The problem this site poses is one of matched greasiness with a charged rim. The target is a BON domain-containing protein from Phenylobacterium, and the surface to be covered is mostly a helix whose L55, V58, A59, V62 and A63 offer small, aliphatic side chains. Around them sit charged residues: D51, R56 and R21 in helices, and D65, K68 and R69 in loops, with V70 on a neighboring strand. A binder has to bury the nonpolar strip without stranding a charge in it, and still satisfy the polar edge. Its partner here is a nanobody. Every verdict on binding below comes from a computed estimate of the interface, and the structures are models too; nothing has been measured.

Target sequence: MPELAIYPISDLRIRVEVQDRLRHTPGLDASDIEVKVDHCEVRLGGVVWSDADALRAVAVAVAVDGVKRVKNTLLVQAKRGGMGTGFLAP

Starting nanobody: EVQLVESGGGQVETGGSLRLSCQASGSLSSLELVAWFRQRPGKEREFVATIKISNSLTTYGSSVKGRFTISRDNAKSTVYLQMNSLKPEDTAVYYCYAQSSSGASWGQGTQVTVSS

This is the structural model for those sequences.
Amino acid sequence: MPELAIYPISDLRIRVEVQDRLRHTPGLDASDIEVKVDHCEVRLGGVVWSDADALRAVAVAVAVDGVKRVKNTLLVQAKRGGMGTGFLAP
Amino acid sequence: EVQLVESGGGQVETGGSLRLSCQASGSLSSLELVAWFRQRPGKEREFVATIKISNSLTTYGSSVKGRFTISRDNAKSTVYLQMNSLKPEDTAVYYCYAQSSSGASWGQGTQVTVSS
Repeated sequence: MPELAIYPISDLRIRVEVQDRLRHTPGLDASDIEVKVDHCEVRLGGVVWSDADALRAVAVAVAVDGVKRVKNTLLVQAKRGGMGTGFLAP
Repeated sequence: EVQLVESGGGQVETGGSLRLSCQASGSLSSLELVAWFRQRPGKEREFVATIKISNSLTTYGSSVKGRFTISRDNAKSTVYLQMNSLKPEDTAVYYCYAQSSSGASWGQGTQVTVSS
């Protein structure tokens, strides 16, 4: 029997699909989102730029076939200021 | 485990409106979020609208933003999807989804058909 299947195939497929959908979600900067999957539970970690984006990322992950639930551990940060005035979220 | 029952689907002409209801078997306050998804013919299930129960934050899919509104009635343990300015491409089975700290549940779906 092959030893290559350390993770359930469904978890690997789910992780790839969630990552792909997040990357292709219009208006969502997914570059700092970390996706982990264990027993069909998706954990979203890393950084997004608003509470609405965090909620959207969760909704995208829930839509993937086979996902049992999504745990949101995303950190919401204000965007980095460029040149000029600082940027604050409330 | 929370149970969800959708209602309010049906047939409507382009430009029309429908309101979907999703009644939960327990208090909404025990839930983290409630959401609507849809599956259009030949397509994968897609996100439509979500409401975070703790603070009523809402977000919408780009194809429905401005036309659909998610809301709730805590006394009736019900979440609504108000769908206005309906288009044929909104034809789909609409599913309610709820998530708590202990698990997640899907409704059985309700068909919405928008005729031209």

Residues are numbered sequentially along each chain, not by an antibody scheme. In the starting model, the binder's L33 (CDR1) and T50, K52, L57 and T59 (CDR2) all pack against the target's L55, and L57 also reaches D51 and A52. In CDR3, Y97 packs on V62, the side chain of Q99 hydrogen-bonds to the backbone of V70, and the backbones of S101 and S102 hydrogen-bond to R69. Framework residues F37, F47 and W106 add nonpolar contact, while E44 forms a salt bridge with R21 but lies close to the like-charged E17. This design is the first reference, and each candidate is compared with the reference of its moment.

The first candidate carries L57E, S101A and S102D together. Under these substitutions, affinity for the target is predicted to go down, and the reference stands. L57 is the CDR2 side chain that packs on D51, A52 and L55; S101 and S102 are the CDR3 pair whose backbones bond to R69. The model of the variant is too uncertain to show what replaces those contacts. A likely contributor is E57, which puts a negative charge where a nonpolar side chain lay beside the acidic D51, but the three changes cannot be separated.

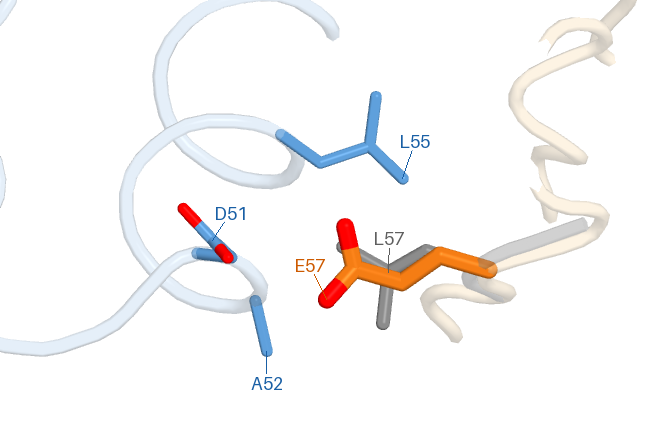
L57E in CDR2, with the old side chain gray, the new one orange and the target's D51, A52 and L55 blue. Each close-up shows one of several predicted models, with close polar atoms joined by dashes; the description keeps to bonds found in a majority of the models.

The next candidate combines L33F, T50D and S102D. Relative to the reference, predicted binding deteriorates, so none of the three is kept. L33 and T50 both pack on L55 in the reference, and S102 contributes its backbone bond to R69. No trustworthy arrangement emerges for the new side chains. The charge of D50 against aliphatic L55 is a plausible cost, though the grouping leaves the effect of F33 unresolved.

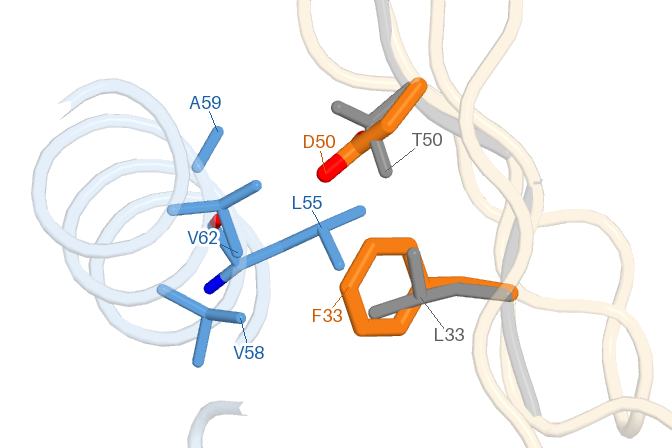
L33F and T50D laid onto the earlier design's pose, near the target's L55, V58, A59 and V62.

L57F, Y97T and Q99T come next, as one candidate. Binding-wise, this variant is impaired by prediction, and the reference remains in place. The substitutions touch three separate anchors: L57 on D51, A52 and L55; Y97 on V62; and Q99 on the backbone of V70. The variant's own contacts cannot be read with confidence. T97 and T99 are both smaller than the residues they replace, so lost reach in CDR3 may matter, but F57 could equally share the blame.

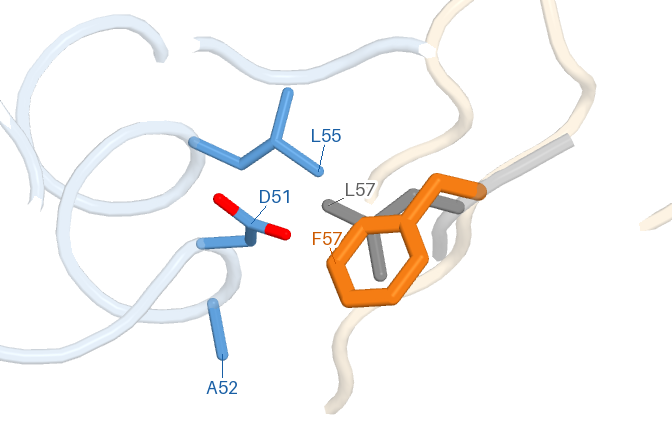
L57F in CDR2, beside the target's D51, A52 and L55.

T59K is a single substitution. Binding to the target with it is predicted to be impaired, and T59 stays. This CDR2 threonine packs on L55 in the reference, and the lysine's position is not reliably modelled. Because the change stands alone, the loss belongs to it. The probable reason is charge: K59 brings a positive group to a nonpolar contact, with the positively charged R56 next door in the target's sequence.

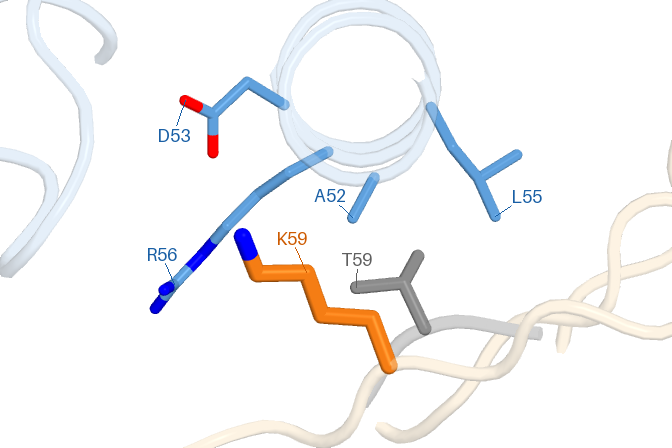
T59K in CDR2, with the target's A52, D53, L55 and R56.

L57Y, also alone, replaces the CDR2 leucine with a tyrosine. Under it, predicted affinity goes down, and the reference keeps L57. The leucine's packing on D51, A52 and L55 is not replaced by any contact the model can show dependably. Tyrosine is larger and carries a hydroxyl, so it may fit this small patch less well than a compact aliphatic side chain does.

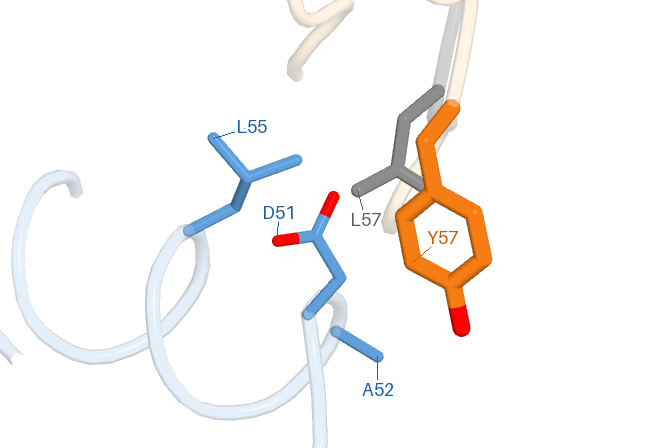
L57Y in CDR2, beside the target's D51, A52 and L55.

Y97F and S102P form the next candidate, both in CDR3. Relative to the reference, binding is again predicted to deteriorate, and neither is adopted. Y97 packs on V62, and the backbone of S102 bonds to R69; what the new residues do instead is unclear. F97 stays aromatic but loses the hydroxyl, while P102 constrains the backbone at a position that was using it. Either could contribute, and this pairing does not say which.

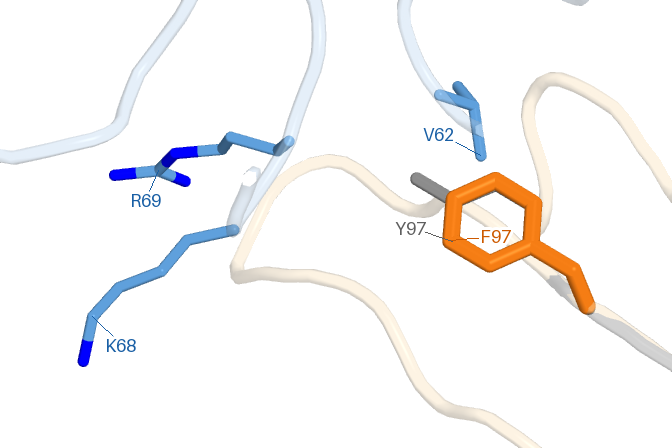
Y97F laid onto the earlier design's pose, with the target's V62, K68 and R69.

L33F and S102L are tested together. Binding-wise, the variant is predicted to be improved, and it becomes the new reference, carrying F33 and L102. In CDR1, L33 had packed on L55; F33 packs on V58 instead. In CDR3, the backbone bond from S102 to R69 disappears, and L102 makes no lasting contact with the target. The larger aromatic surface of F33 on an aliphatic helix is the likelier source of the gain, although the two changes arrive together.

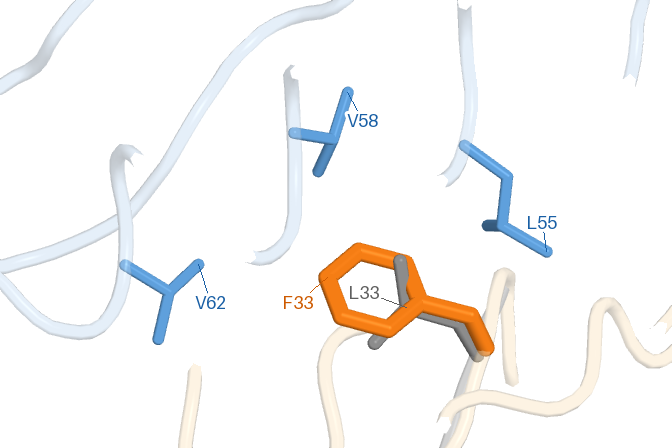
L33F in CDR1, with the target's L55, V58 and V62.

E32F alters the CDR1 residue next to F33. Binding to the target is predicted to be severely impaired, and E32 is retained. The size of this loss is not explained by the contacts: E32 has no stable target contact in the reference, and the variant's pose is too uncertain to interpret. One possibility is that a bulky nonpolar side chain here disturbs its surroundings, but the model does not show it.

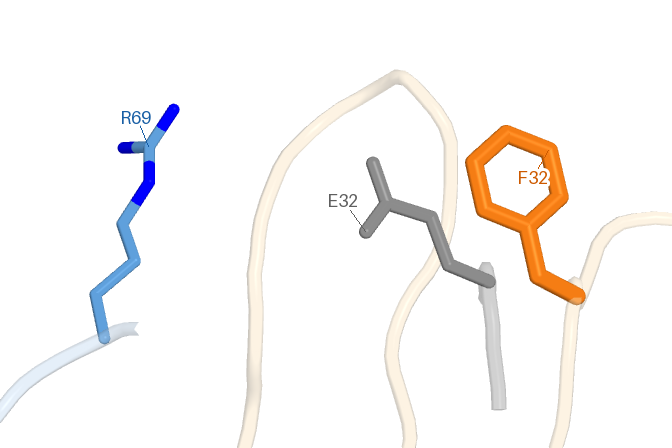
E32F in CDR1, with the target's R69.

T50S, T58N and Y97I make up the next candidate. Under them, predicted affinity goes up by a large margin, and all three enter the reference. S50 still packs on L55, N58 still only grazes it, and I97 still packs on V62, now as an aliphatic side chain on an aliphatic one. The clearer changes lie nearby: Q99 gains packing on V70, the backbone of A104 bonds to that of K68, and W106 reaches A63. There are losses as well, since F37 leaves V62 and R45 gives up its backbone bond to R21, while E44 no longer sits close to E17. The compact, nonpolar I97 may let CDR3 settle more closely, but the gain belongs to the set.

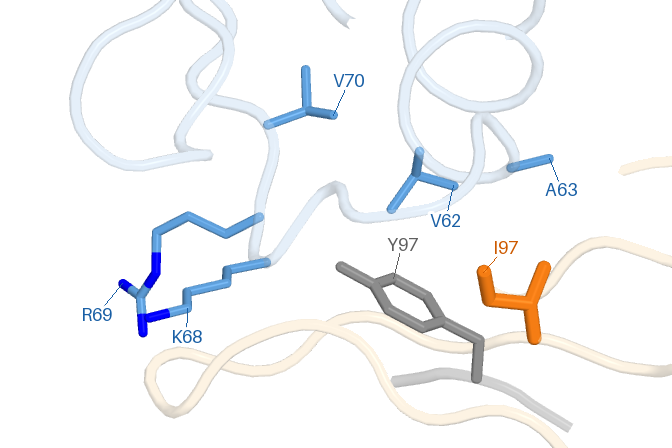
Y97I in CDR3, with the target's V62, A63, K68, R69 and V70.

A35E, K52P and I97Y are combined in one candidate. Relative to the reference, binding is predicted to deteriorate greatly, and all three are dropped. A35 (CDR1) lightly touches A59, K52 (CDR2) packs on L55, and I97 packs on V62. None of the replacements has a dependable modelled contact. E35 would place a charge beside a small nonpolar alanine, a likely penalty, while P52 removes a long side chain and Y97 restores the earlier aromatic; their shares are unknown.

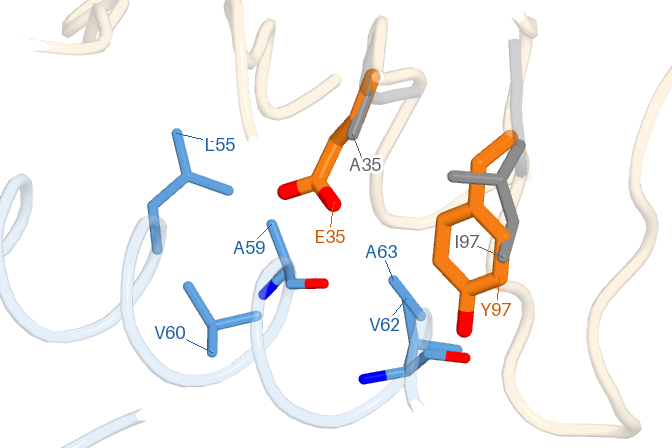
I97Y and A35E laid onto the earlier design's pose, with the target's L55, A59, V60, V62 and A63.

The following candidate has F33R, K52L and G103D. Binding-wise, it is predicted to be strongly impaired, and the reference is unchanged. By now F33 packs on L55, V58 and V62 together, K52 packs on L55, and G103 skims K68 and R69. The variant's contacts cannot be established. R33 would set a positive charge among three aliphatic side chains, which probably hurts, but L52 and D103 are not cleared of responsibility.

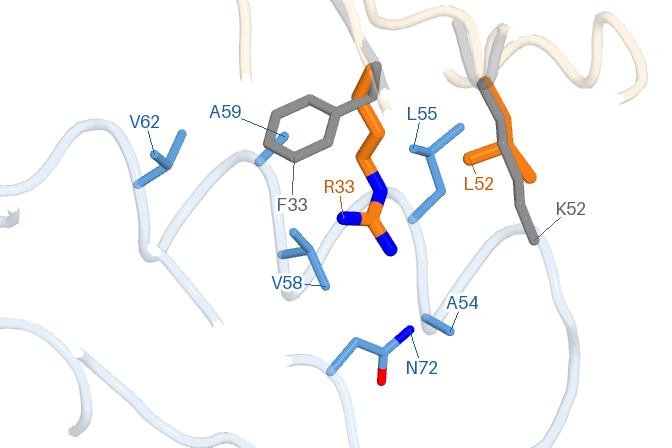
F33R and K52L laid onto the earlier design's pose, with the target's A54, L55, V58, A59, V62 and N72.

N58F and Q99S are paired next. Binding to the target is predicted to be much impaired, and N58 and Q99 stay. N58 makes only slight contact with L55, whereas Q99 packs on R69 and V70 and its side chain bonds to the backbone of V70. The new contacts are not resolved. Serine is polar but much shorter than glutamine, so S99 may fail to span the same distance; the bulk of F58 is a second possible cause.

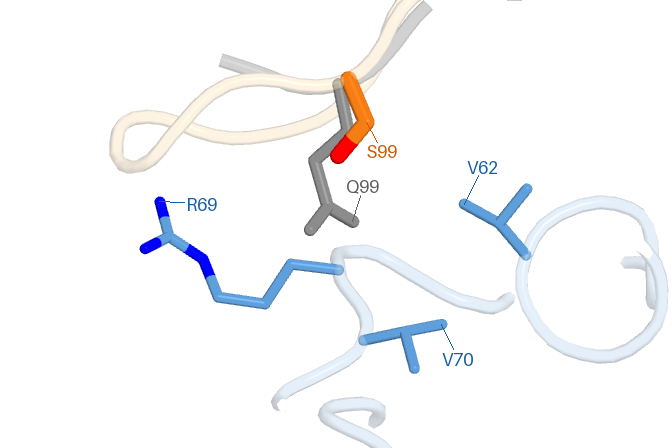
Q99S laid onto the earlier design's pose, with the target's V62, R69 and V70.

L57Y returns, this time with L102F. Under the pair, predicted affinity goes down by a large margin, and both are set aside. Here the contacts are legible. Y57 keeps D51 and A52 but loses L55, and F102 lacks the backbone bond to R69 that L102 makes in the current reference. T59 and the backbone of Y60 each gain a hydrogen bond to R56, yet these do not compensate. The lost nonpolar contact with L55 fits the earlier result for L57Y alone, though F102 may add to the damage.

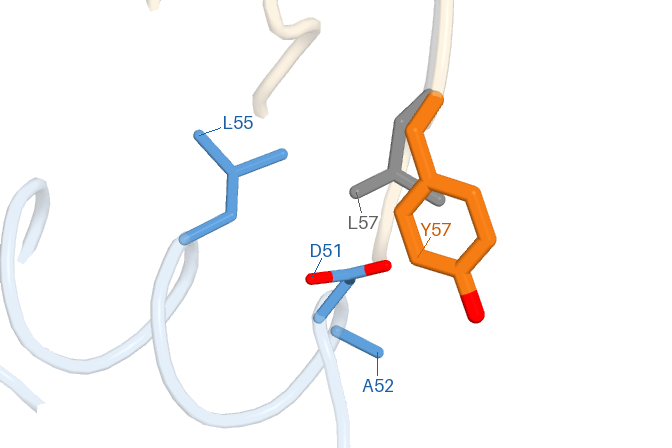
L57Y in CDR2, beside the target's D51, A52 and L55.

F33P changes a single CDR1 residue. Relative to the reference, predicted binding deteriorates greatly, and F33 is kept. With no other substitution present, the loss can be assigned to this position. F33 packs on L55, V58 and V62, and no reliable contact is seen for P33. Proline is smaller and not aromatic, so it probably cannot cover the same three side chains.

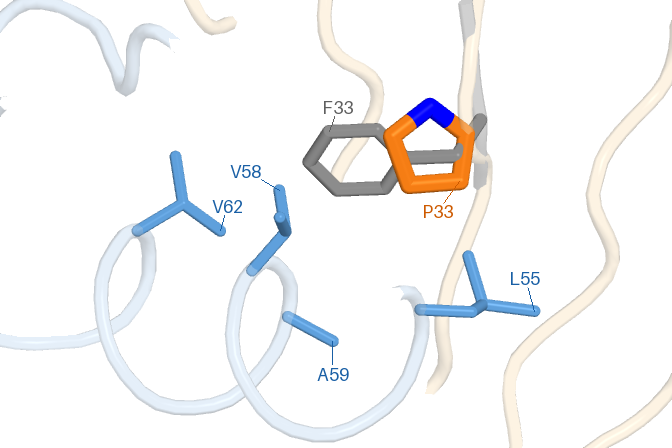
F33P laid onto the earlier design's pose, with the target's L55, V58, A59 and V62.

S50T restores the threonine that the starting design had in CDR2. Binding-wise, the variant is predicted to be improved, and T50 joins the reference. S50 packs on L55 alone; T50 packs on L55 and A59. Elsewhere, T59 gains a hydrogen bond to R56 and I97 extends its packing to A63. The extra methyl group of threonine plausibly supplies the added nonpolar contact. The result also suggests that T50S was not what made its earlier group succeed.

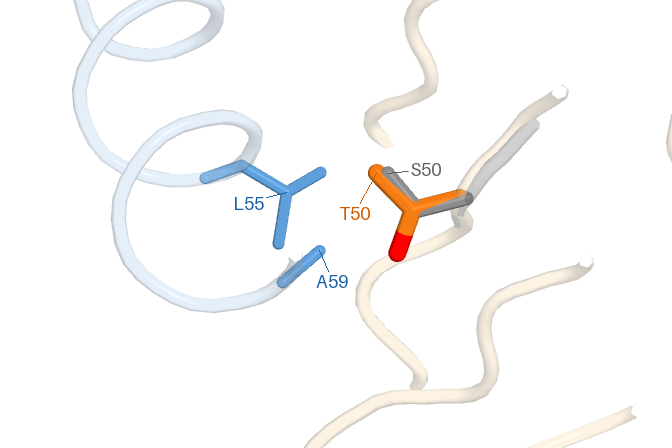
S50T in CDR2, with the target's L55 and A59.

I51E swaps a CDR2 isoleucine for a glutamate. Binding to the target is predicted to be essentially preserved, and without a gain the reference keeps I51. Both I51 and E51 touch L55 only lightly. A position that contributes so little has little to lose, which may be why even a charge is tolerated.

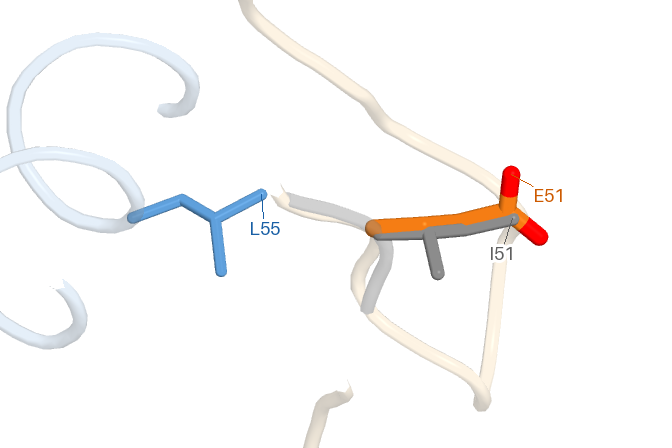
I51E in CDR2, with the target's L55.

The overall best is therefore the design completed by S50T. It differs from the start by L33F, T58N, Y97I and S102L, and it is predicted to bind far better.

Final nanobody: EVQLVESGGGQVETGGSLRLSCQASGSLSSLEFVAWFRQRPGKEREFVATIKISNSLNTYGSSVKGRFTISRDNAKSTVYLQMNSLKPEDTAVYYCIAQSSLGASWGQGTQVTVSS

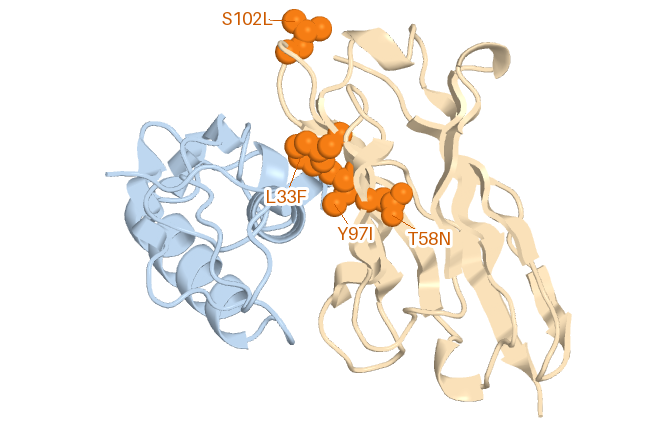
The whole final complex, with the target pale blue, the binder pale orange and the side chains that differ from the start shown as orange spheres.

What this target wants, as far as the predictions go, is a nonpolar, well-fitted cover for its helix. They favor a broad aromatic at position 33, where F spans L55, V58 and V62; P alone is costly there, and R fails within a group. At 50 they favor a small side chain with a methyl group: T outperforms S, and D appears only in a losing set. At 57 they favor L against D51, A52 and L55. Y loses there by itself, and E and F lose in company.

At 59, T suits the border between L55 and R56, and K does not. In CDR3, I97 belongs to the strongest gain and packs on V62 and A63, while Y, F and T at that position all occur in losing groups, so the preference for an aliphatic side chain is likely but not isolated. Q99 appears worth keeping for its reach to V70, since both shorter replacements, T and S, lose in combination. K52 also seems best left alone, with the same reservation.

The framework helps through F37, F47 and W106 on the nonpolar strip and R45 in a salt bridge with D65. Position 51 is permissive, and 102 remains unsettled, because L arrives with a gain but D, P and F arrive with losses. The main things to avoid are charges pointed into the aliphatic strip, bulk in place of L57, and any assumption that a residue without contacts is free to change: E32F is predicted to be very costly for reasons the contacts do not reveal.